# Reading a Minibinder's Interface with Calsequestrin-1

The target is rabbit calsequestrin-1.

Target sequence: EEGLDFPEYDGVDRVINVNAKNYKNVFKKYEVLALLYHEPPEDDKASQRQFEMEELILELAAQVLEDKGVGFGLVDSEKDAAVAKKLGLTEEDSIYVFKEDEVIEYDGEFSADTLVEFLLDVLEDPVELIEGERELQAFENIEDEIKLIGYFKNKDSEHYKAFKEAAEEFHPYIPFFATFDSKVAKKLTLKLNEIDFYEAFMEEPVTIPDKPNSEEEIVNFVEEHRRSTLRKLKPESMYETWEDDMDGIHIVAFAEEADPDGYEFLEILKSVAQDNTDNPDLSIIWIDPDDFPLLVPYWEKTFDIDLSAPQIGVVNVTDADSVWMEMDDEEDLPSAEELEDWLEDVLEGEINTEDDDDEDDDDDDDD

Starting binder: SMSRSDRIREILKELHRDLIDLLDPRQRRHRKYIRRLRRLLDELREAEARGEPVTGKQVLEVYPVAMQANVEIIRSRQ

Predicted complex (target, then binder):
């Protein structure tokens, strides 16, 4: 059967107890090192059995990845606190993955197959090659995130190497693709040594100017353009997205893609974003409420909105005030023009969160 | 009458308590989120005791952690 069929554990102890005496040698030995920072198990049978199961998961992953230069270790939060502090391990019950000078927290399921898949991705070349239709289709199917694609002569090209070095800065969060095949390049309208940058939800890419590009030029271009005009809120990038506010605010849109009204509103959002991609002051965070069903009633209460229908509003990052676009209960969704006008008013400060919030609800001023 | 800040604080407290109750402390990943949610809940209670209003930072920190906890709770039940 296809899939990740793991071998039986062969009984060889590969997971290292990392301590002050050995940590430097362990880091020198492995290209990639995965460390579980753990509480010592409590002195009861259930706690000991759970820890043994977790150790077995790490041992199986270590067995599978033995030939790949991946090491696995344990750091005890009580016995080895000094080592944990030196390594920057701050959250107990977390796996930290060390590669070169980078540290990545593993946020996946604590299982051997998921951990191995993640570590194989960490080991993989940061650039995915497009050799034919299968890979081209996979590239084209990515719509809701940033992606880059470049056309180069071959893997030995200095321009491809610069592209790959830039890709290492963003791997695995921003996917980089490359082709050496002139037929693929022609389908993508790429000339030799050109790099196209696709913003999320955009039909057309932007070619990085002044080819051929150095690593620094590619990195700078990506950093300057990575705030997409429309961004879907995803679990793996939530903190990064929330940190990237628009001068103290977030524009937040709720649209359930699987609901007909939500789908229609999302299409309006995409249309507005496509027409305004050259406005660096505009970025809309799209939240699909169906992705976060346990939070819906709390969003409704916090923002005083009804998420059975699409919503768009402004949230102030300093004081948590918000204001939401009025949508008539008996009217259709806003047109793209109505939405653009509302967004312009937000960006100009005519619509803001500084409304009175201390007064009683007795005001009966209808619009 | 309750201010907007007081109302939001009570909503956030309820969210944290409800998510903590749904998390399974036998699972390592859930224990991490239980600790994060409890710390944020304690911070809300301490600010309330000092008479301080809720801030956007508190709301922003809570919602990202709550969103991650929601995903983990749903994922673990499938």

All structures and effects on binding here are computed, and none has been tested experimentally.

## Helix 2 and the acidic patch

We begin with three substitutions in the binder: valine in place of Ile8, tyrosine in place of Arg26 and asparagine in place of Arg35. Predicted affinity falls, so the starting design remains the parent sequence.

Val8 still rests against the target's Thr302, and Tyr26 adds a backbone hydrogen bond with the target's Gln50. The conspicuous loss is in helix 2, where Arg35 forms salt bridges with the target's Glu39 and Asp93. Short, neutral asparagine hardly reaches them, which may explain the decline.

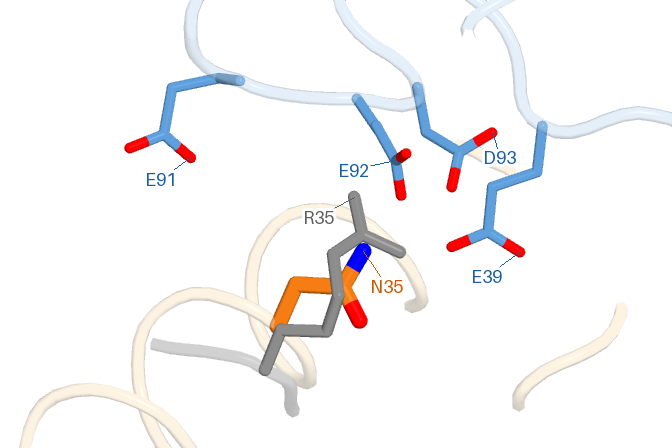
Asparagine (orange) in place of Arg35 (gray), with the target's Glu39, Glu91, Glu92 and Asp93 in blue. Only one of the repeated predictions is pictured each time, with dashes for its possible hydrogen bonds; the text goes by what most predictions agree on, which may be fewer bonds.

## Helices 1 and 3 and the hydrophobic surface

The next candidate has glutamine in place of Ile11 and leucine in place of Arg75. Computed binding goes down sharply, and we keep the parent sequence.

In helix 1, Ile11 lies against the target's Tyr298 and Lys301, while Arg75 in helix 3 only grazes the target. A long polar side chain may suit position 11 poorly, but the model cannot place this binder reliably, so we have no new contacts to inspect.

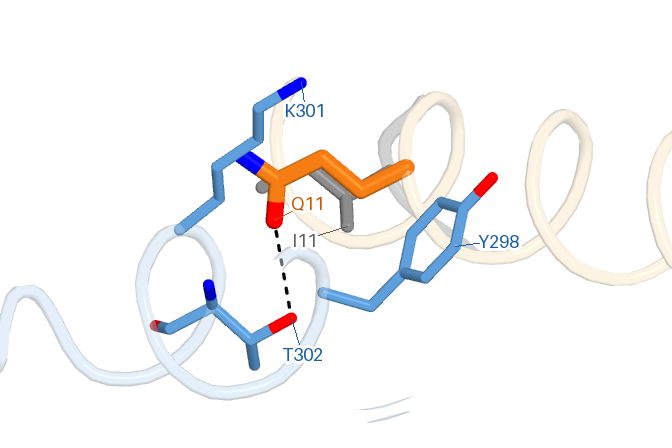
Glutamine in place of Ile11, near the target's Tyr298, Lys301 and Thr302.

Now we put tryptophan in place of Leu60 and arginine in place of Tyr63, both in helix 3. This candidate is predicted to bind far worse and is dropped.

Again, no trustworthy arrangement emerges. In the parent sequence, Leu60 meets the target's Trp242 and Val317, and Tyr63 meets its Trp299 and Thr302. Tryptophan could be too bulky, or arginine's charge could be costly on such a hydrophobic surface.

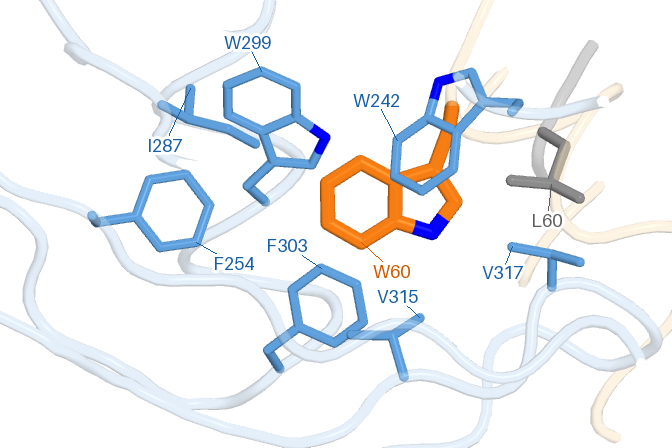
Tryptophan in place of Leu60, among target residues including Trp242, Val315 and Val317.

What about phenylalanine in place of Leu60, with arginine in place of Glu61? Predicted affinity rises, and this becomes the parent sequence.

Phe60 keeps leucine's contact with the target's Trp242 and, instead of Val317, reaches His250 and Val315. A flat ring plausibly fills this pocket better. Position 61 makes no lasting contact before or after, but reversing its charge could also help against so acidic a target.

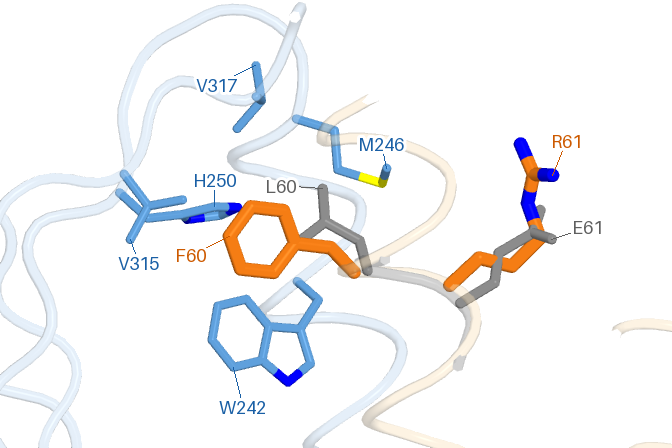
Phenylalanine in place of Leu60 and arginine in place of Glu61, with the target's Trp242, His250 and Val315.

With glutamine in place of Arg36 and phenylalanine in place of Tyr63, computed binding holds about level. The parent sequence stays.

Gln36 touches the target's Glu91 but cannot keep arginine's salt bridge. Phe63 gives up hydrogen bonds to the target's Thr302 and Tyr298 backbone, while staying on Trp299 and reaching Phe303. Either those polar contacts matter little or the new packing offsets them.

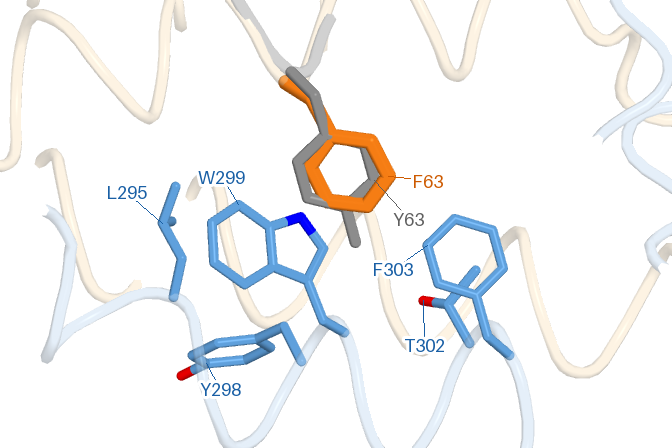
Phenylalanine in place of Tyr63, beside the target's Trp299, Thr302 and Phe303.

## Where helix 3 meets Asp107 of the target

Next come asparagine in place of Arg26, phenylalanine in place of Thr55 and arginine in place of Gln68. Predicted affinity decreases, and none is kept.

Position 26 remains at the fringe, and Phe55 settles against the target's Thr318. Arg68 trades glutamine's packing on the target's Met238 for a salt bridge to Asp107 and a hydrogen bond to the Pro235 backbone. Elsewhere, the binder's Val71 loses the target's Phe292. With gains and losses mixed, the contacts offer no clear explanation.

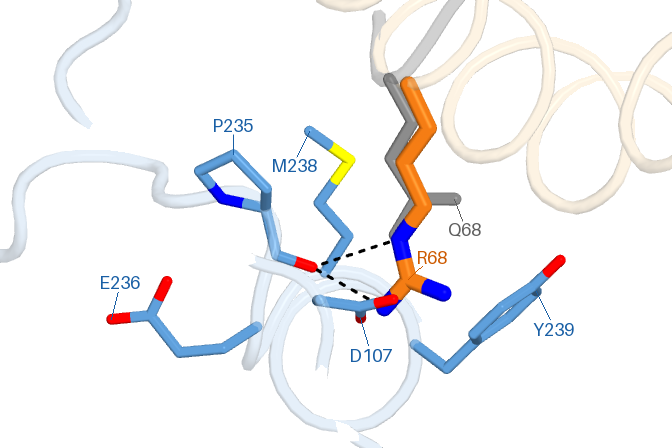
Arginine in place of Gln68, near the target's Asp107, Pro235 and Met238.

Consider threonine in place of Ile11, lysine in place of Gln68 and methionine in place of Ile74. The candidate is predicted to bind better, and all three enter the parent sequence.

Thr11 preserves contact with the target's Tyr298 and Lys301, so that position tolerates some polarity. Met74 likewise stays on the target's Pro293 and Leu294. Lys68 pairs with the target's Asp107, as arginine did, but also retains Met238 and adds Tyr239. Combining a charged tip with packing along the stem may be the advantage, though lysine is never tested alone.

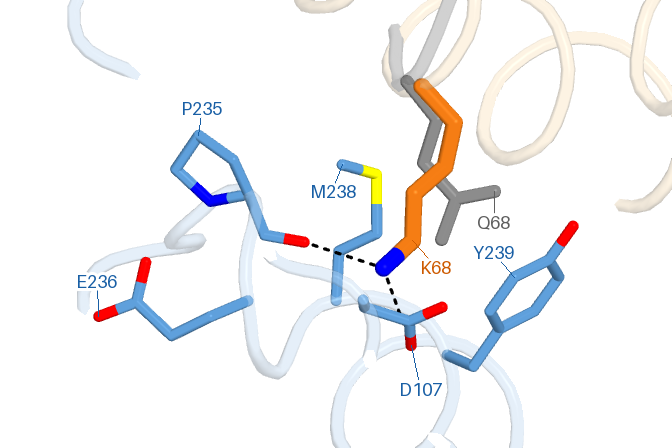
Lysine in place of Gln68, with the target's Asp107, Met238 and Tyr239.

## Polar contacts along the helices

This candidate combines aspartate in place of Glu14, glutamine in place of Arg36 and phenylalanine in place of Tyr63. Predicted affinity is essentially unchanged, as is our choice of parent sequence.

The shorter Asp14 loses the salt bridge to the target's Lys301 and most of its contact with Tyr298. Gln36 again gives up the charge pair with the target's Glu91, and Phe63 exchanges hydrogen bonds for contact with the target's Phe303. These polar interactions appear dispensable here.

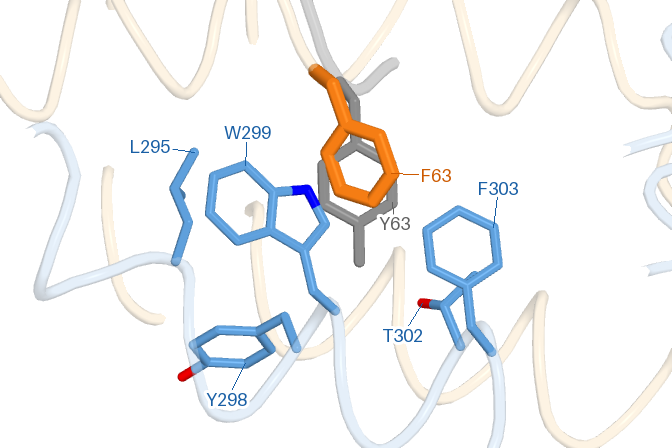
Phenylalanine in place of Tyr63, near the target's Tyr298, Trp299, Thr302 and Phe303.

Pair aspartate in place of Glu14 with arginine in place of Lys57, and computed binding scarcely moves. Neither is carried forward.

Asp14 loses the same contacts as before. Position 57, in helix 3, bonds backbone to backbone with the target's Val317, and arginine preserves that link, as we might expect of an interaction needing no side chain.

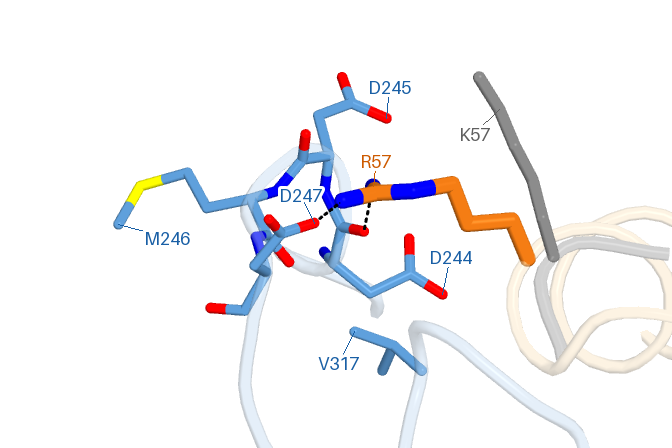
Arginine in place of Lys57, near the target's Met246, Asp247 and Val317.

Now take asparagine in place of Asp24, phenylalanine in place of Tyr63 and glycine in place of Pro64. Predicted affinity increases, giving us a new parent sequence.

Phe63 packs against the target's Tyr298, Trp299 and Thr302 without tyrosine's hydrogen bonds. Gly64 loses proline's contact with the target's Tyr239, and loop position 24 has no stable contact either way. Nearby, however, the binder's Arg26 gains a salt bridge with the target's Asp44 and contact with Ala46.

Earlier candidates with Phe63 showed no predicted gain, which points toward its companions. Removing a negative charge may help, or removing proline may let helix 3 settle differently.

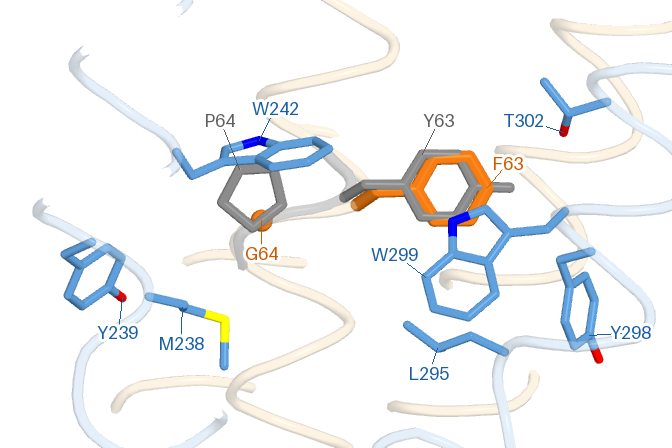
Phenylalanine in place of Tyr63 and glycine in place of Pro64, with the target's Tyr239, Trp242, Tyr298 and Trp299.

## The Trp242 pocket and the acidic patch

We try serine in place of Arg29, tyrosine in place of Arg35 and leucine in place of Phe60. Computed binding goes down, and the parent sequence stands.

Ser29 loses hydrogen bonds to the target's backbone at Asp107 and Gly108. Tyr35 forfeits salt bridges with the target's Glu39, Glu91 and Asp93. Leu60 retains most pocket contacts, losing only the target's Val317, so the missing arginines seem the likelier cause.

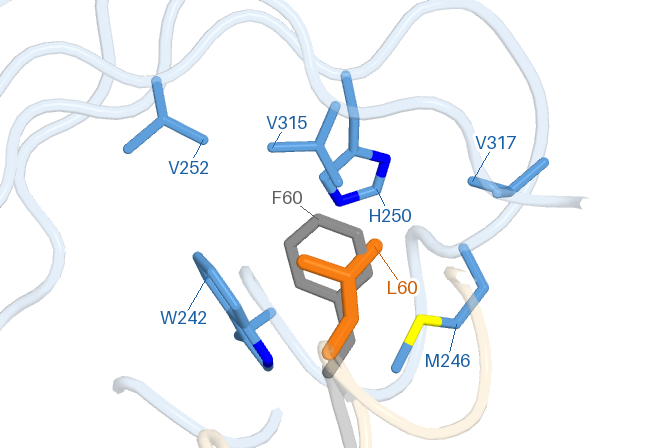
Leucine in place of Phe60, among the target's Trp242, Met246, His250, Val315 and Val317.

Another candidate carries arginine in place of Lys57, asparagine in place of Phe60 and serine in place of Arg75. It is predicted to bind worse, and we set it aside.

Arg57 gains a salt bridge with the target's Asp247, while Ser75 loses contact with the target's Glu109. Small, polar Asn60 no longer reaches the target's His250, Val315 or Val317. An underfilled pocket could well outweigh the new charge pair.

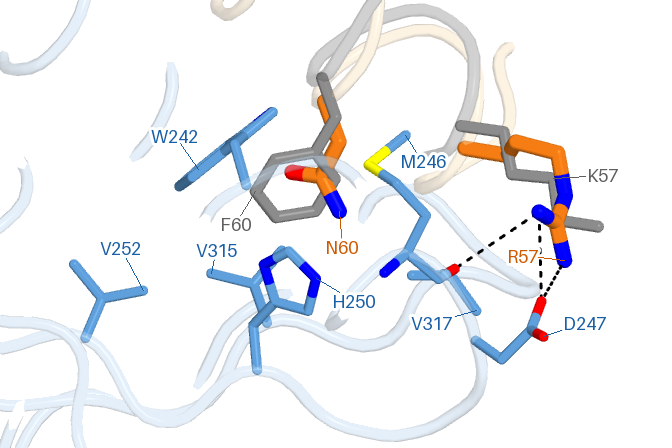
Asparagine in place of Phe60 and arginine in place of Lys57, with the target's Trp242, Asp247, His250 and Val315.

Next we have glutamine in place of Glu14, arginine in place of Lys32 and methionine in place of Arg61. Predicted affinity falls steeply, so we retain the parent sequence.

Gln14 loses the salt bridge to the target's Lys301, but so did aspartate, with little effect. Arg32 keeps the bonds to the target's Ser94 and Glu105 while losing packing on Glu91. Met61 removes a peripheral positive charge, and the binder's Arg26 separates from the target's Asp44. These modest changes do not readily explain so large a drop.

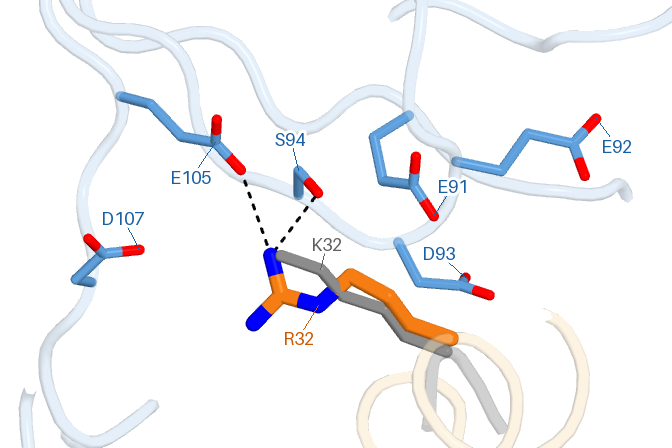
Arginine in place of Lys32, near the target's Glu91, Ser94 and Glu105.

## Helix 3 and the loops

Suppose we use phenylalanine in place of both Lys57 and Lys68. The candidate is predicted to bind worse and goes no further.

Phe57 keeps the backbone bond to the target's Val317 but leaves Met246. Phe68 lies against the target's Asp107 and Pro235, surrendering the salt bridge and the packing on Met238 and Tyr239. A neutral ring seems a poor partner for that carboxylate, though both substitutions remove positive charge.

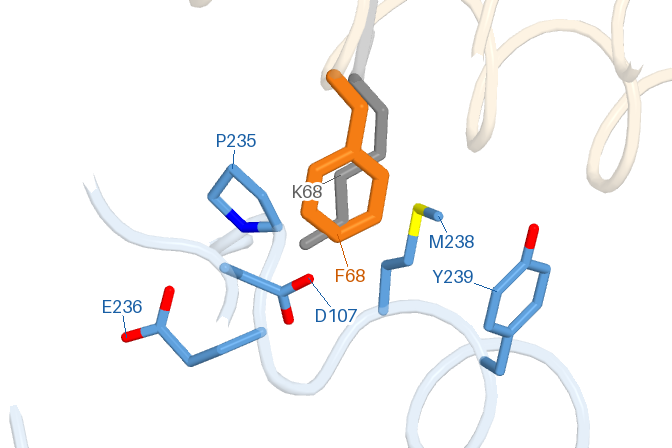
Phenylalanine in place of Lys68, near the target's Asp107, Pro235, Met238 and Tyr239.

With lysine in place of Arg26, asparagine in place of Thr55 and isoleucine in place of Ala66, predicted affinity decreases greatly. The parent sequence is retained.

Despite keeping its charge, Lys26 loses the target's Asp44 and Ala46, perhaps lacking arginine's reach. Asn55 only brushes the target's Thr318, where threonine packs. Ile66 still meets the target's Leu295, but its bulk might displace helix 3, as the binder's Phe60 loses its backbone hydrogen bond with the target's Trp242. We cannot separate these effects.

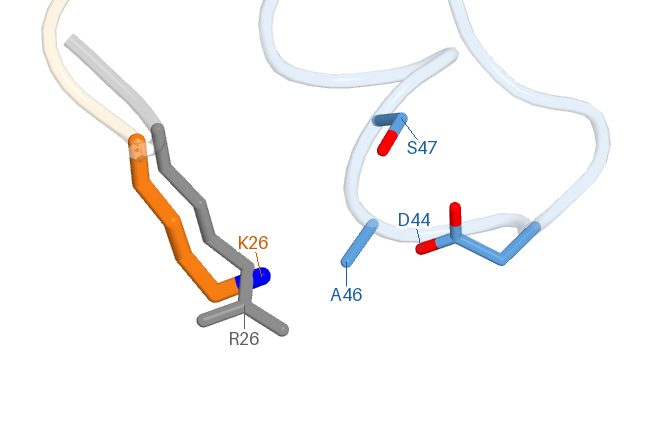
Lysine in place of Arg26, near the target's Asp44, Ala46 and Ser47.

## The whole interface

The best design is the candidate that introduced Asn24, Phe63 and Gly64, inheriting Thr11, Phe60, Arg61, Lys68 and Met74. It is predicted to bind far better than the starting design, with a confidently modeled interface.

Final binder: SMSRSDRIRETLKELHRDLIDLLNPRQRRHRKYIRRLRRLLDELREAEARGEPVTGKQVFRVFGVAMKANVEIMRSRQ

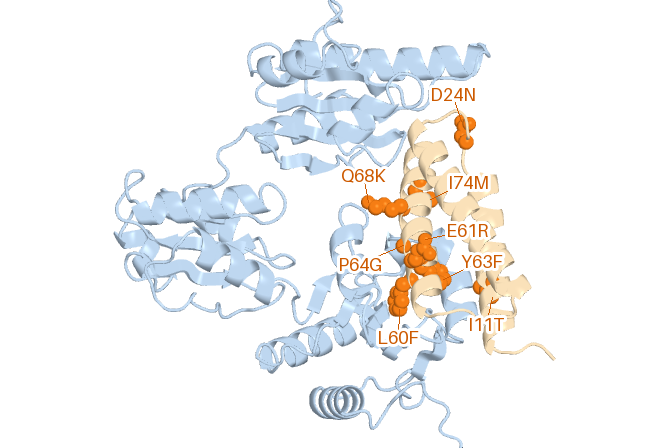
The final complex, with the target pale blue, the binder pale orange and side chains that differ from the start as orange spheres.

So what does this target want? The predictions favor a hydrophobic face on helix 3: phenylalanine at binder position 60 in the target's Trp242 pocket, and phenylalanine or tyrosine at 63 against its Trp299. The binder's Met67 and Val71, never varied, extend that face toward the target's Phe292. On helix 1, isoleucine or threonine suits position 11, against the target's Tyr298.

They also favor long, positive side chains facing the target's acids: the binder's Arg26 toward Asp44, Arg35 toward Glu39, Glu91 and Asp93, and Lys68 toward Asp107. The binder's Arg28 and Arg29 add polar contacts, while the salt bridges from its positions 14 and 36 look less important.

Since every candidate combines substitutions, the cautions are tentative. The predictions argue against stripping positive charge from binder positions 29, 35 and 68, putting a small polar residue at 60, enlarging Ala66, or pairing tryptophan at 60 with arginine at 63.